A tryptophan, with its broad indole ring, is the most distinctive residue of this site on the chi subunit of DNA polymerase III from Gammaproteobacteria. It sits on a helix beside two acidic residues, and the loops that follow present prolines, a phenylalanine and several small side chains. The binder is a 66-residue minibinder that meets this surface with two helices. Every structure and outcome described here is a computed prediction, and none has been tested by experiment.

Target sequence: MTHVNFYKLSGDFDAALVLACRLTEKAFQQGLQVLLYTPDEATSRQLDELLWSFKPSAFLPHAVEATPASDIAISHGDDPGEHHGILINLADEAPGWFSRFEKTIEIVYDEQQVIDSKRERFRFYKSRGYPLQYHDLSKPE

Starting binder sequence: NLRKIIIKIKLKQFYLFKKDSLNKLKKLKEQLAKDPNDKKVKKEIEKTEFALSQIRERIAKLKAQQ

Predicted complex (target, then binder):
Amino acid sequence: MTHVNFYKLSGDFDAALVLACRLTEKAFQQGLQVLLYTPDEATSRQLDELLWSFKPSAFLPHAVEATPASDIAISHGDDPGEHHGILINLADEAPGWFSRFEKTIEIVYDEQQVIDSKRERFRFYKSRGYPLQYHDLSKPE
Amino acid sequence: NLRKIIIKIKLKQFYLFKKDSLNKLKKLKEQLAKDPNDKKVKKEIEKTEFALSQIRERIAKLKAQQ
């Protein structure tokens, strides 16, 4: 059963992509696999570029598809491959196979439609008995 | 111009990544020679070779933009 973590931030979708890169770096440094799920090829290309550039000292080798040769993968398709570690959902809806991952991450960026949609996703996860955590990053640490 | 400067900076970054990955691969191959059945080392070699293929692709793309 996946553990669901919600992250709230005060920025836009571009800020959500940067957060996804930072979460990926943290997980990778811990030896964990990460699949970043995107809504389309254009977003996958944007994230591909961002993973190489978001932090000059970060070295985060990744594939633009799920492959066993890479601990980090970006996908906008229906096939998670052999990834089952951390799923970061950057699409409007989590993929149907989200529950096979050890952890599912949802990001709530500061747009009313996203806030409303993720509130419904939170209720869904809660009603199905998934373990839930909520992290408010809209406040400096 | 600014575009050429940015491309040069990115190339330098990827050449440093390449150097570090090649050094890591050399050390891993030396470790494998000492224990040829070490599955962890074999997996790390596979990941490092994939990372190198990614770095080479990025370098080629950046050179084509110059």

At the start, binder helix 1 places F14 against the target's W52 and F17 against its F59, while Q13 hydrogen-bonds to the backbone of target P56. On helix 2, the binder's Q54 and R58 also lie against W52, I55 against F59, A51 against P61, and F50 across the target's A63, A69 and S70. Salt bridges join binder R58 to target E49 and binder K47 to target D71, and binder K43 hydrogen-bonds to the backbone of target P68. Each round makes its swaps in the binder and is compared with the running best, initially this design.

In the first round, the Q54G swap is predicted to reduce affinity for the target. The glutamine on helix 2 rests against the target's W52, whereas the glycine variant cannot be placed on the target with confidence. Glycine removes the side chain and tends to loosen a helix, and either effect could be responsible. The starting design stays.

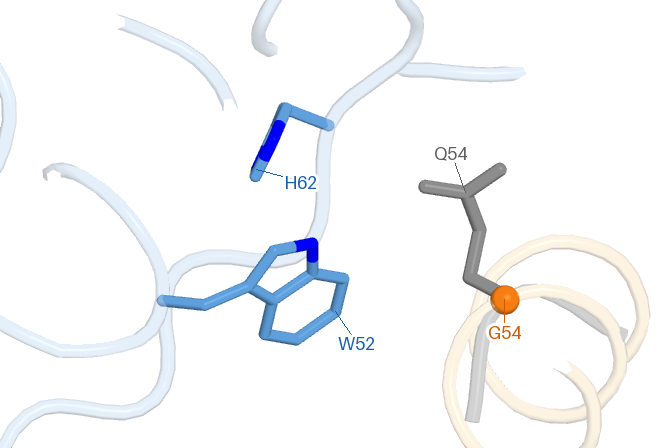
Q54G near target W52 and H62, with the old side chain in gray, the new one in orange and the target's residues in blue. These views use one predicted model apiece and draw its polar contacts as dashes; some don't hold up in repeat predictions, and the text doesn't count them.

Our model estimates that K61R leaves binding about the same. Neither lysine nor arginine holds a steady contact with the target from this late position on helix 2. The swap preserves a positive charge that has no firm partner in this design, and it is not kept.

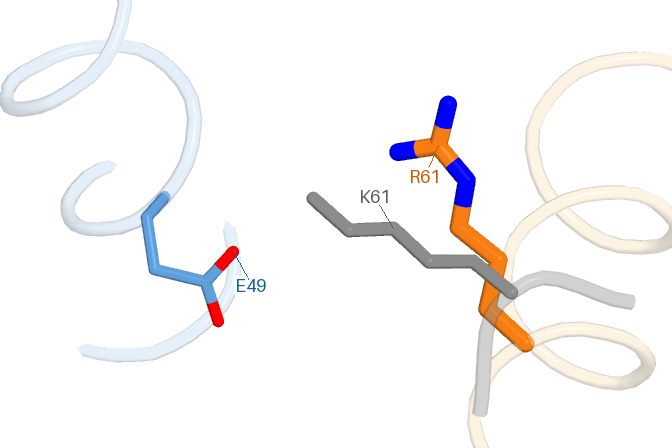
K61R, shown with target E49.

If the binder is edited by F14R, it is expected to bind the target less strongly. The phenylalanine on helix 1 lies against target W52, and with arginine there is no reliable binding arrangement to inspect. A long, charged side chain may be hard to accommodate so close to the indole. The starting design remains the running best.

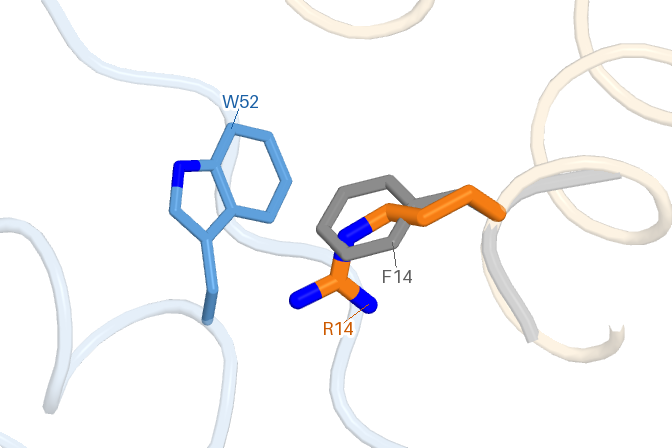
F14R beside target W52, with the variant laid onto the earlier design's pose.

The F14V swap, at the same position, is predicted to enhance affinity greatly. Valine gives up the contact with W52 and makes no steady one of its own, but binder F17 now reaches target S57 and binder A51 reaches target F59. A plausible reading is that a large side chain here, whether phenylalanine or arginine, keeps the helices from settling onto the target. A contact seen in a structure need not be a helpful one. F14V becomes the running best.

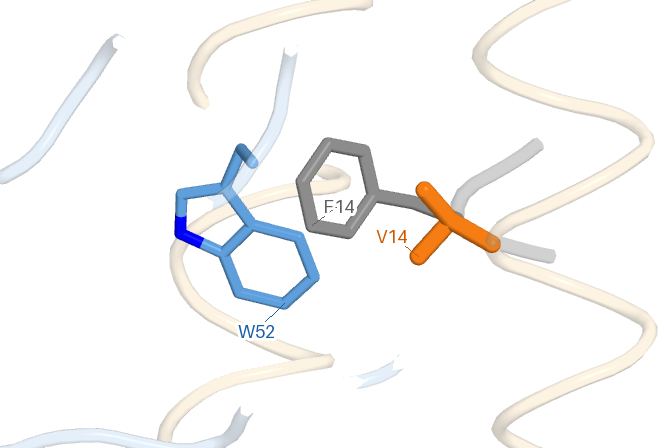
F14V beside target W52.

Our model estimates that A51T diminishes binding. Threonine touches the same target residues as alanine, F59 and P61, so the visible changes lie elsewhere. Binder K47 gains a contact with target A69, but binder E46 loses that residue, F17 leaves target S57, and K43 drops its hydrogen bond to target P68. The branched, more polar side chain probably nudges helix 2 out of a close fit. Alanine stays.

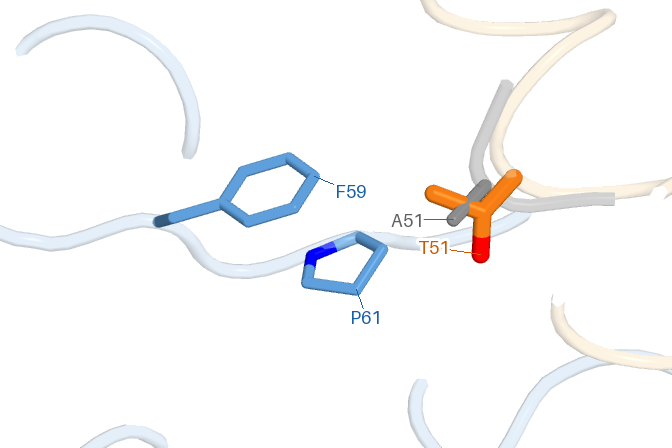
A51T against target F59 and P61.

With the swap Q13K, the binder is expected to bind much less strongly. In the running best, this helix 1 glutamine rests on target P56. Lysine keeps that contact and adds hydrogen bonds to the target backbone at W52, K55 and P56, yet the contact of binder F17 with S57 and the hydrogen bond from binder K43 to P68 both disappear. The new bonds may not repay the cost of taking a charge out of water and disturbing the fit. The swap is dropped.

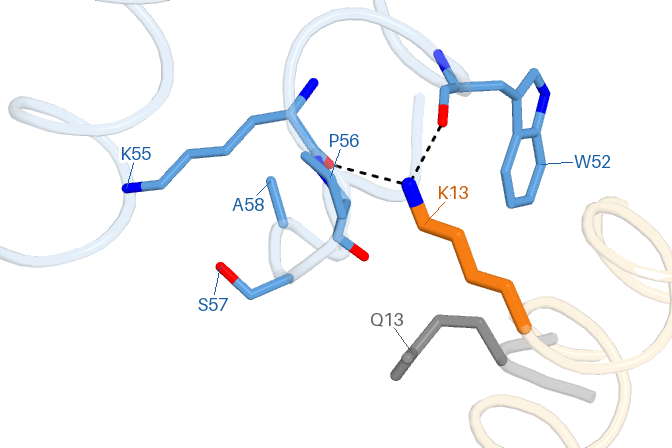
Q13K with target W52, K55, P56, S57 and A58.

The pair Q13H+R58N is predicted to reduce affinity sharply. Histidine lies on target S57 instead of P56. Asparagine touches target W52 and F59, but it is short and uncharged, and the arginine's salt bridge to E49 is gone. The whole binder shifts: its I9 and K10 meet P56 and its Q54 meets P61, while F17 loses S57 and A51 loses F59. The missing salt bridge is a reasonable suspect, although this round cannot separate the two swaps. Neither is kept.

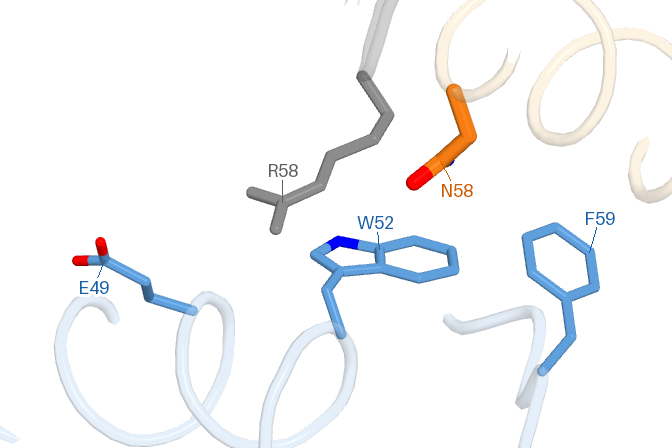
R58N, one of the two swaps, with target E49, W52 and F59.

Our model estimates that E46R+A51V greatly diminishes binding. Beforehand, binder E46 touches target A69 and binder A51 fits against F59 and P61; afterward, the position of the binder is uncertain. Valine branches close to the backbone, as threonine does, so crowding at position 51 would fit both rounds. The charge reversal at position 46 could also contribute, and the running best keeps both original residues.

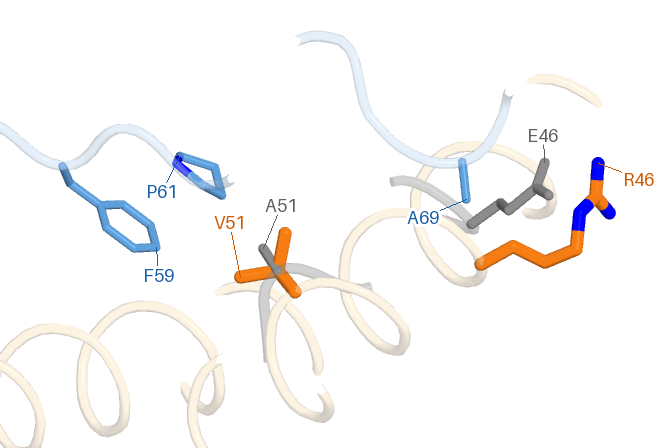
A51V and E46R with target F59, P61 and A69.

If the binder is edited by R58S, it is expected to bind far less strongly. Arginine does two jobs here, lying along target W52 and pairing its charged tip with target E49. Serine has neither the length nor the charge, and the variant yields no dependable complex. This single swap supports the suspicion that losing the arginine hurt in Q13H+R58N. R58 stays.

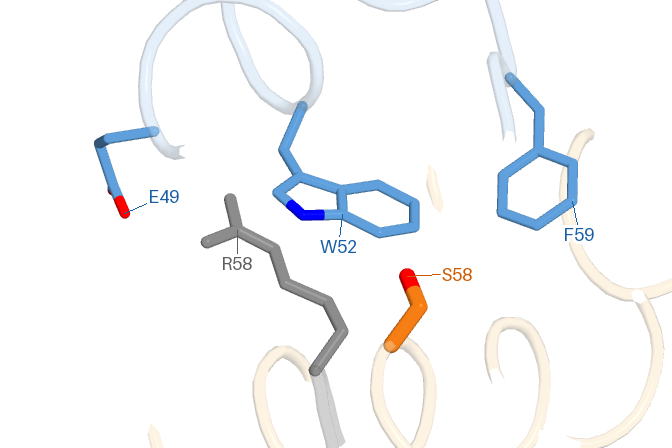
R58S with target E49, W52 and F59.

The F50H swap is predicted to lower affinity. The phenylalanine on helix 2 spreads over the target's H62, A63, A69 and S70, while histidine retains only A69 and S70. Binder Q54 picks up H62, apparently without making good the loss. A patch built largely from small side chains seems better covered by a broad, nonpolar ring than by a smaller, polar one. The running best is unchanged.

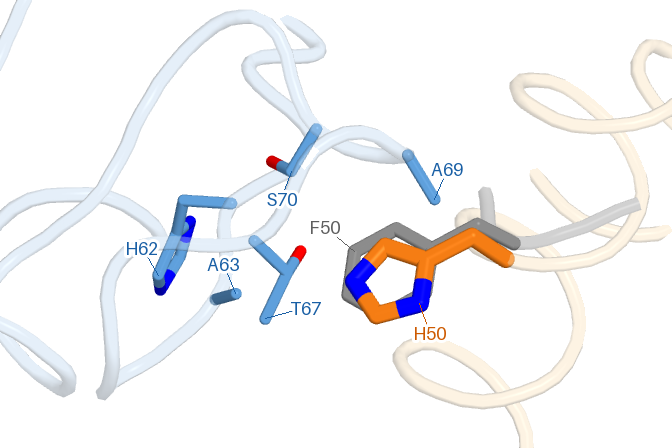
F50H with target H62, A63, T67, A69 and S70.

Our model estimates that Q13F+K61R boosts binding. Phenylalanine extends the contact at position 13 from target P56 to S57, and aromatic rings often sit well against proline. At position 61, where lysine only grazes target D48, arginine forms a salt bridge with it. Binder F50 loses target H62 and binder A51 loses target F59, evidently at a tolerable cost. K61R alone was neutral, but in the starting design, where it made no such bridge, so the credit cannot be assigned to either swap. Both enter the running best.

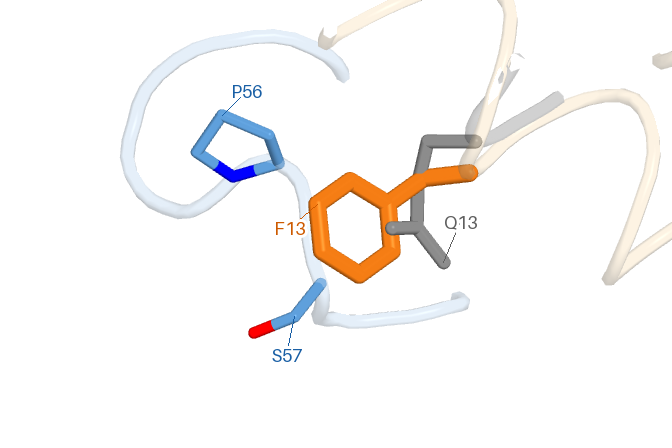
Q13F, one of the two swaps, against target P56 and S57.

With V41T, the binder is expected to bind about as strongly as before. This helix 2 position has no steady contact with the target as either valine or threonine. The two are similar in shape, and the added hydroxyl has no target partner. Valine is retained.

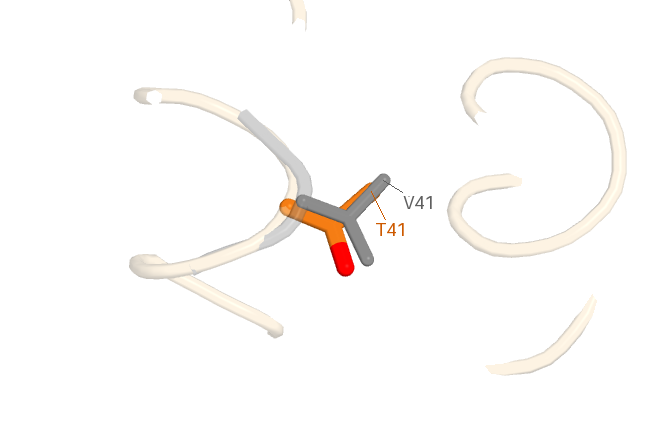
V41T, with no target residue close enough to be drawn.

The L11I swap is predicted to be roughly neutral for affinity. It exchanges one hydrophobic isomer for another on helix 1, and neither engages the target. Binder F50 regains its contact with target H62, but the outcome hardly moves, which suggests that this contact counts for little by itself. The swap is not carried forward.

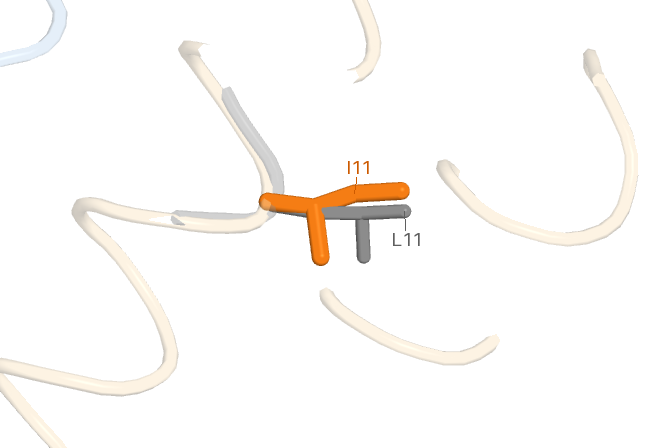
L11I, with no target residue near enough to show.

Our model estimates that F17A severely diminishes binding. In the running best, this helix 1 ring touches target W52, S57, A58 and F59, linking the target's helix to the loop after it. Alanine leaves only a methyl group, and the binder no longer finds a well-defined place on the target. Unlike the phenylalanine once at position 14, this one appears to be an anchor, and it stays.

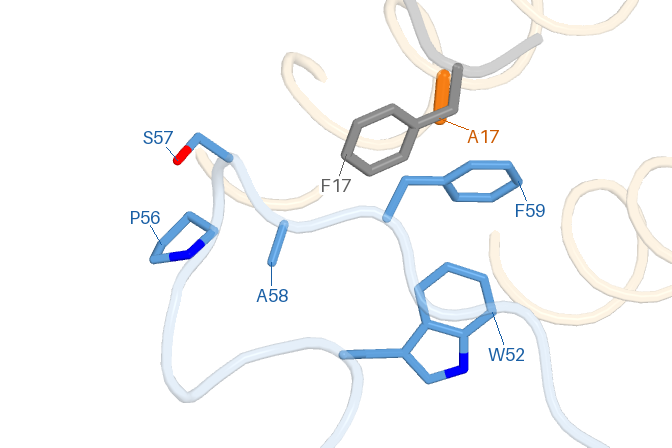
F17A with target W52, P56, S57, A58 and F59.

If the binder is edited by K10N+K47W, it is expected to bind much less strongly. On helix 1, K10 only brushes target E49 and S53, whereas asparagine rests on P56. On helix 2, tryptophan reaches target F28, F59 and P61 and hydrogen-bonds to D71, but it forfeits the lysine's salt bridge to that aspartate. Binder F50 regains H62, and binder K43 loses its hydrogen bond to P68. The added bulk may unsettle this end of the interface, though neither swap is tested alone. Both are discarded.

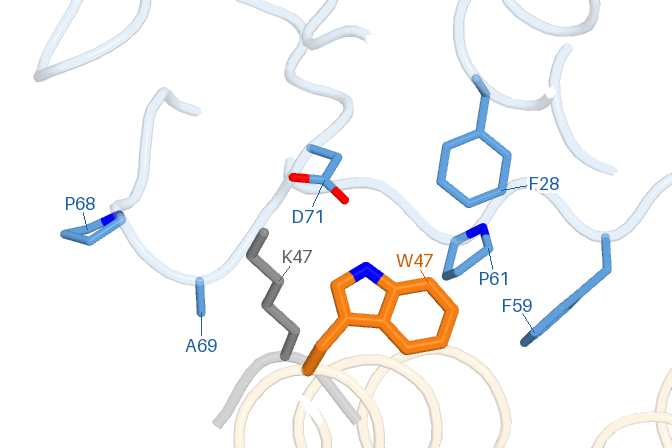
K47W, one of the two swaps, with target F28, F59, P61, P68, A69 and D71.

The K10Q swap is predicted to enhance affinity. In place of the lysine's glancing approach to target E49 and S53, glutamine settles against P56, which binder F13 also touches. A neutral side chain may lie more comfortably than a charged one beside the proline ring. Asparagine made the same contact in the previous round, which casts suspicion on K47W for that loss without proving it. K10Q joins the running best.

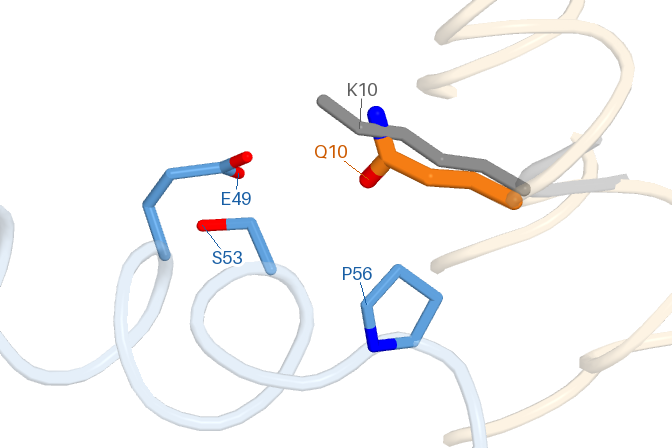
K10Q with target E49, S53 and P56.

Our model estimates that I6K+L11I makes little difference to binding. Neither helix 1 position holds on to the target before or after the change. Binder I9 gains a contact with target P56, but no clear benefit follows. The result agrees with the earlier round of L11I alone, and the pair is not kept.

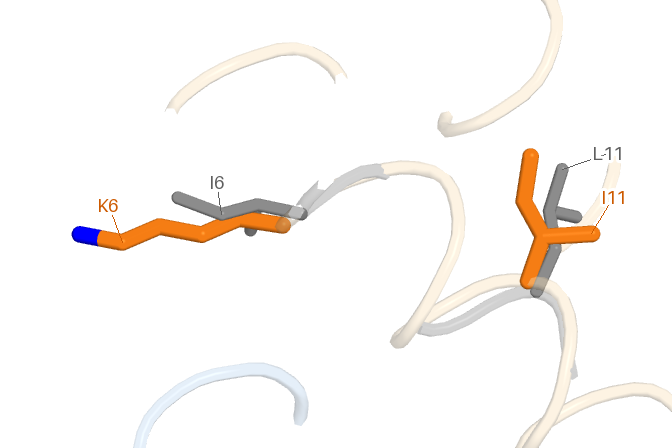
I6K and L11I, with no target residue close enough to be drawn.

With K29Q, the binder is expected to hold the target about as strongly. This helix 1 residue makes no steady target contact in either form. The same lysine-to-glutamine exchange mattered at position 10, presumably because that position faces the target. K29 stays.

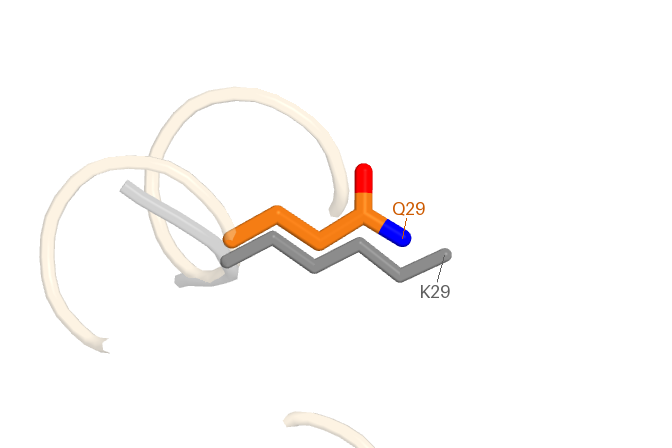
K29Q, with no target residue near enough to show.

The F13L swap is predicted to reduce affinity. Leucine still touches target P56 but loses the phenylalanine's contact with S57. Since both side chains are hydrophobic, the size and flat face of the ring probably matter. This also suggests that F13 contributed to the gain from Q13F+K61R, although it says nothing of the arginine's share. Phenylalanine is retained.

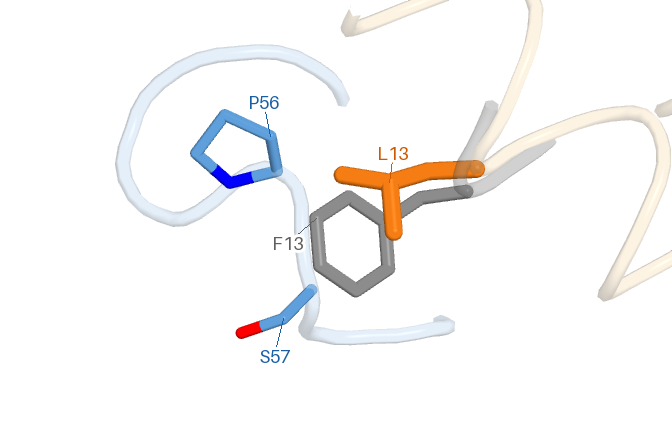
F13L against target P56 and S57.

The best design overall carries K10Q+Q13F+F14V+K61R. It is predicted to bind far more strongly than the starting design, and its interface is modelled with confidence.

Final binder sequence: NLRKIIIKIQLKFVYLFKKDSLNKLKKLKEQLAKDPNDKKVKKEIEKTEFALSQIRERIARLKAQQ

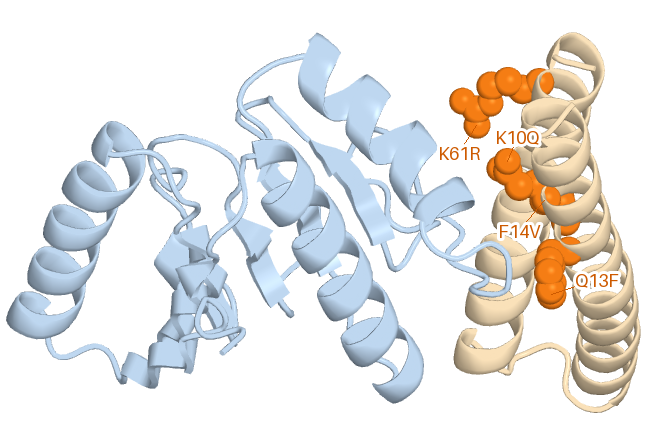
The whole final complex, with the target in pale blue, the binder in pale orange and the side chains that differ from the start as orange spheres.

For this target, the predictions favor a binder that covers the loops with nonpolar rings and meets the acidic residues with long, positive side chains. On binder helix 1, F17 anchors the target's S57, A58 and F59, F13 covers P56 and S57, and a neutral glutamine at position 10 also rests on P56. Position 14 does best with a compact valine, even though it makes no steady contact. On helix 2, F50 covers the target's A63, A69 and S70, a small A51 fits against P61, and I55 touches F59. Binder R58 appears especially important, lying on W52 while pairing with E49. The salt bridges from binder K47 to target D71 and binder R61 to target D48, and the hydrogen bond from binder K43 to the P68 backbone, complete the modelled interface, though their separate contributions are less certain.

The predictions argue against shortening F17 or R58, placing a large side chain at position 14 or a branched one at 51, and using lysine or leucine at 13 or histidine at 50. Glycine at 54 is disfavored in the starting design, and tryptophan at 47 remains suspect. The swaps tried at positions 6, 11, 29 and 41, which do not engage the target, make little difference. Added contacts alone are a poor guide here: the favored side chains seem to be those that let both helices sit closely on the target together.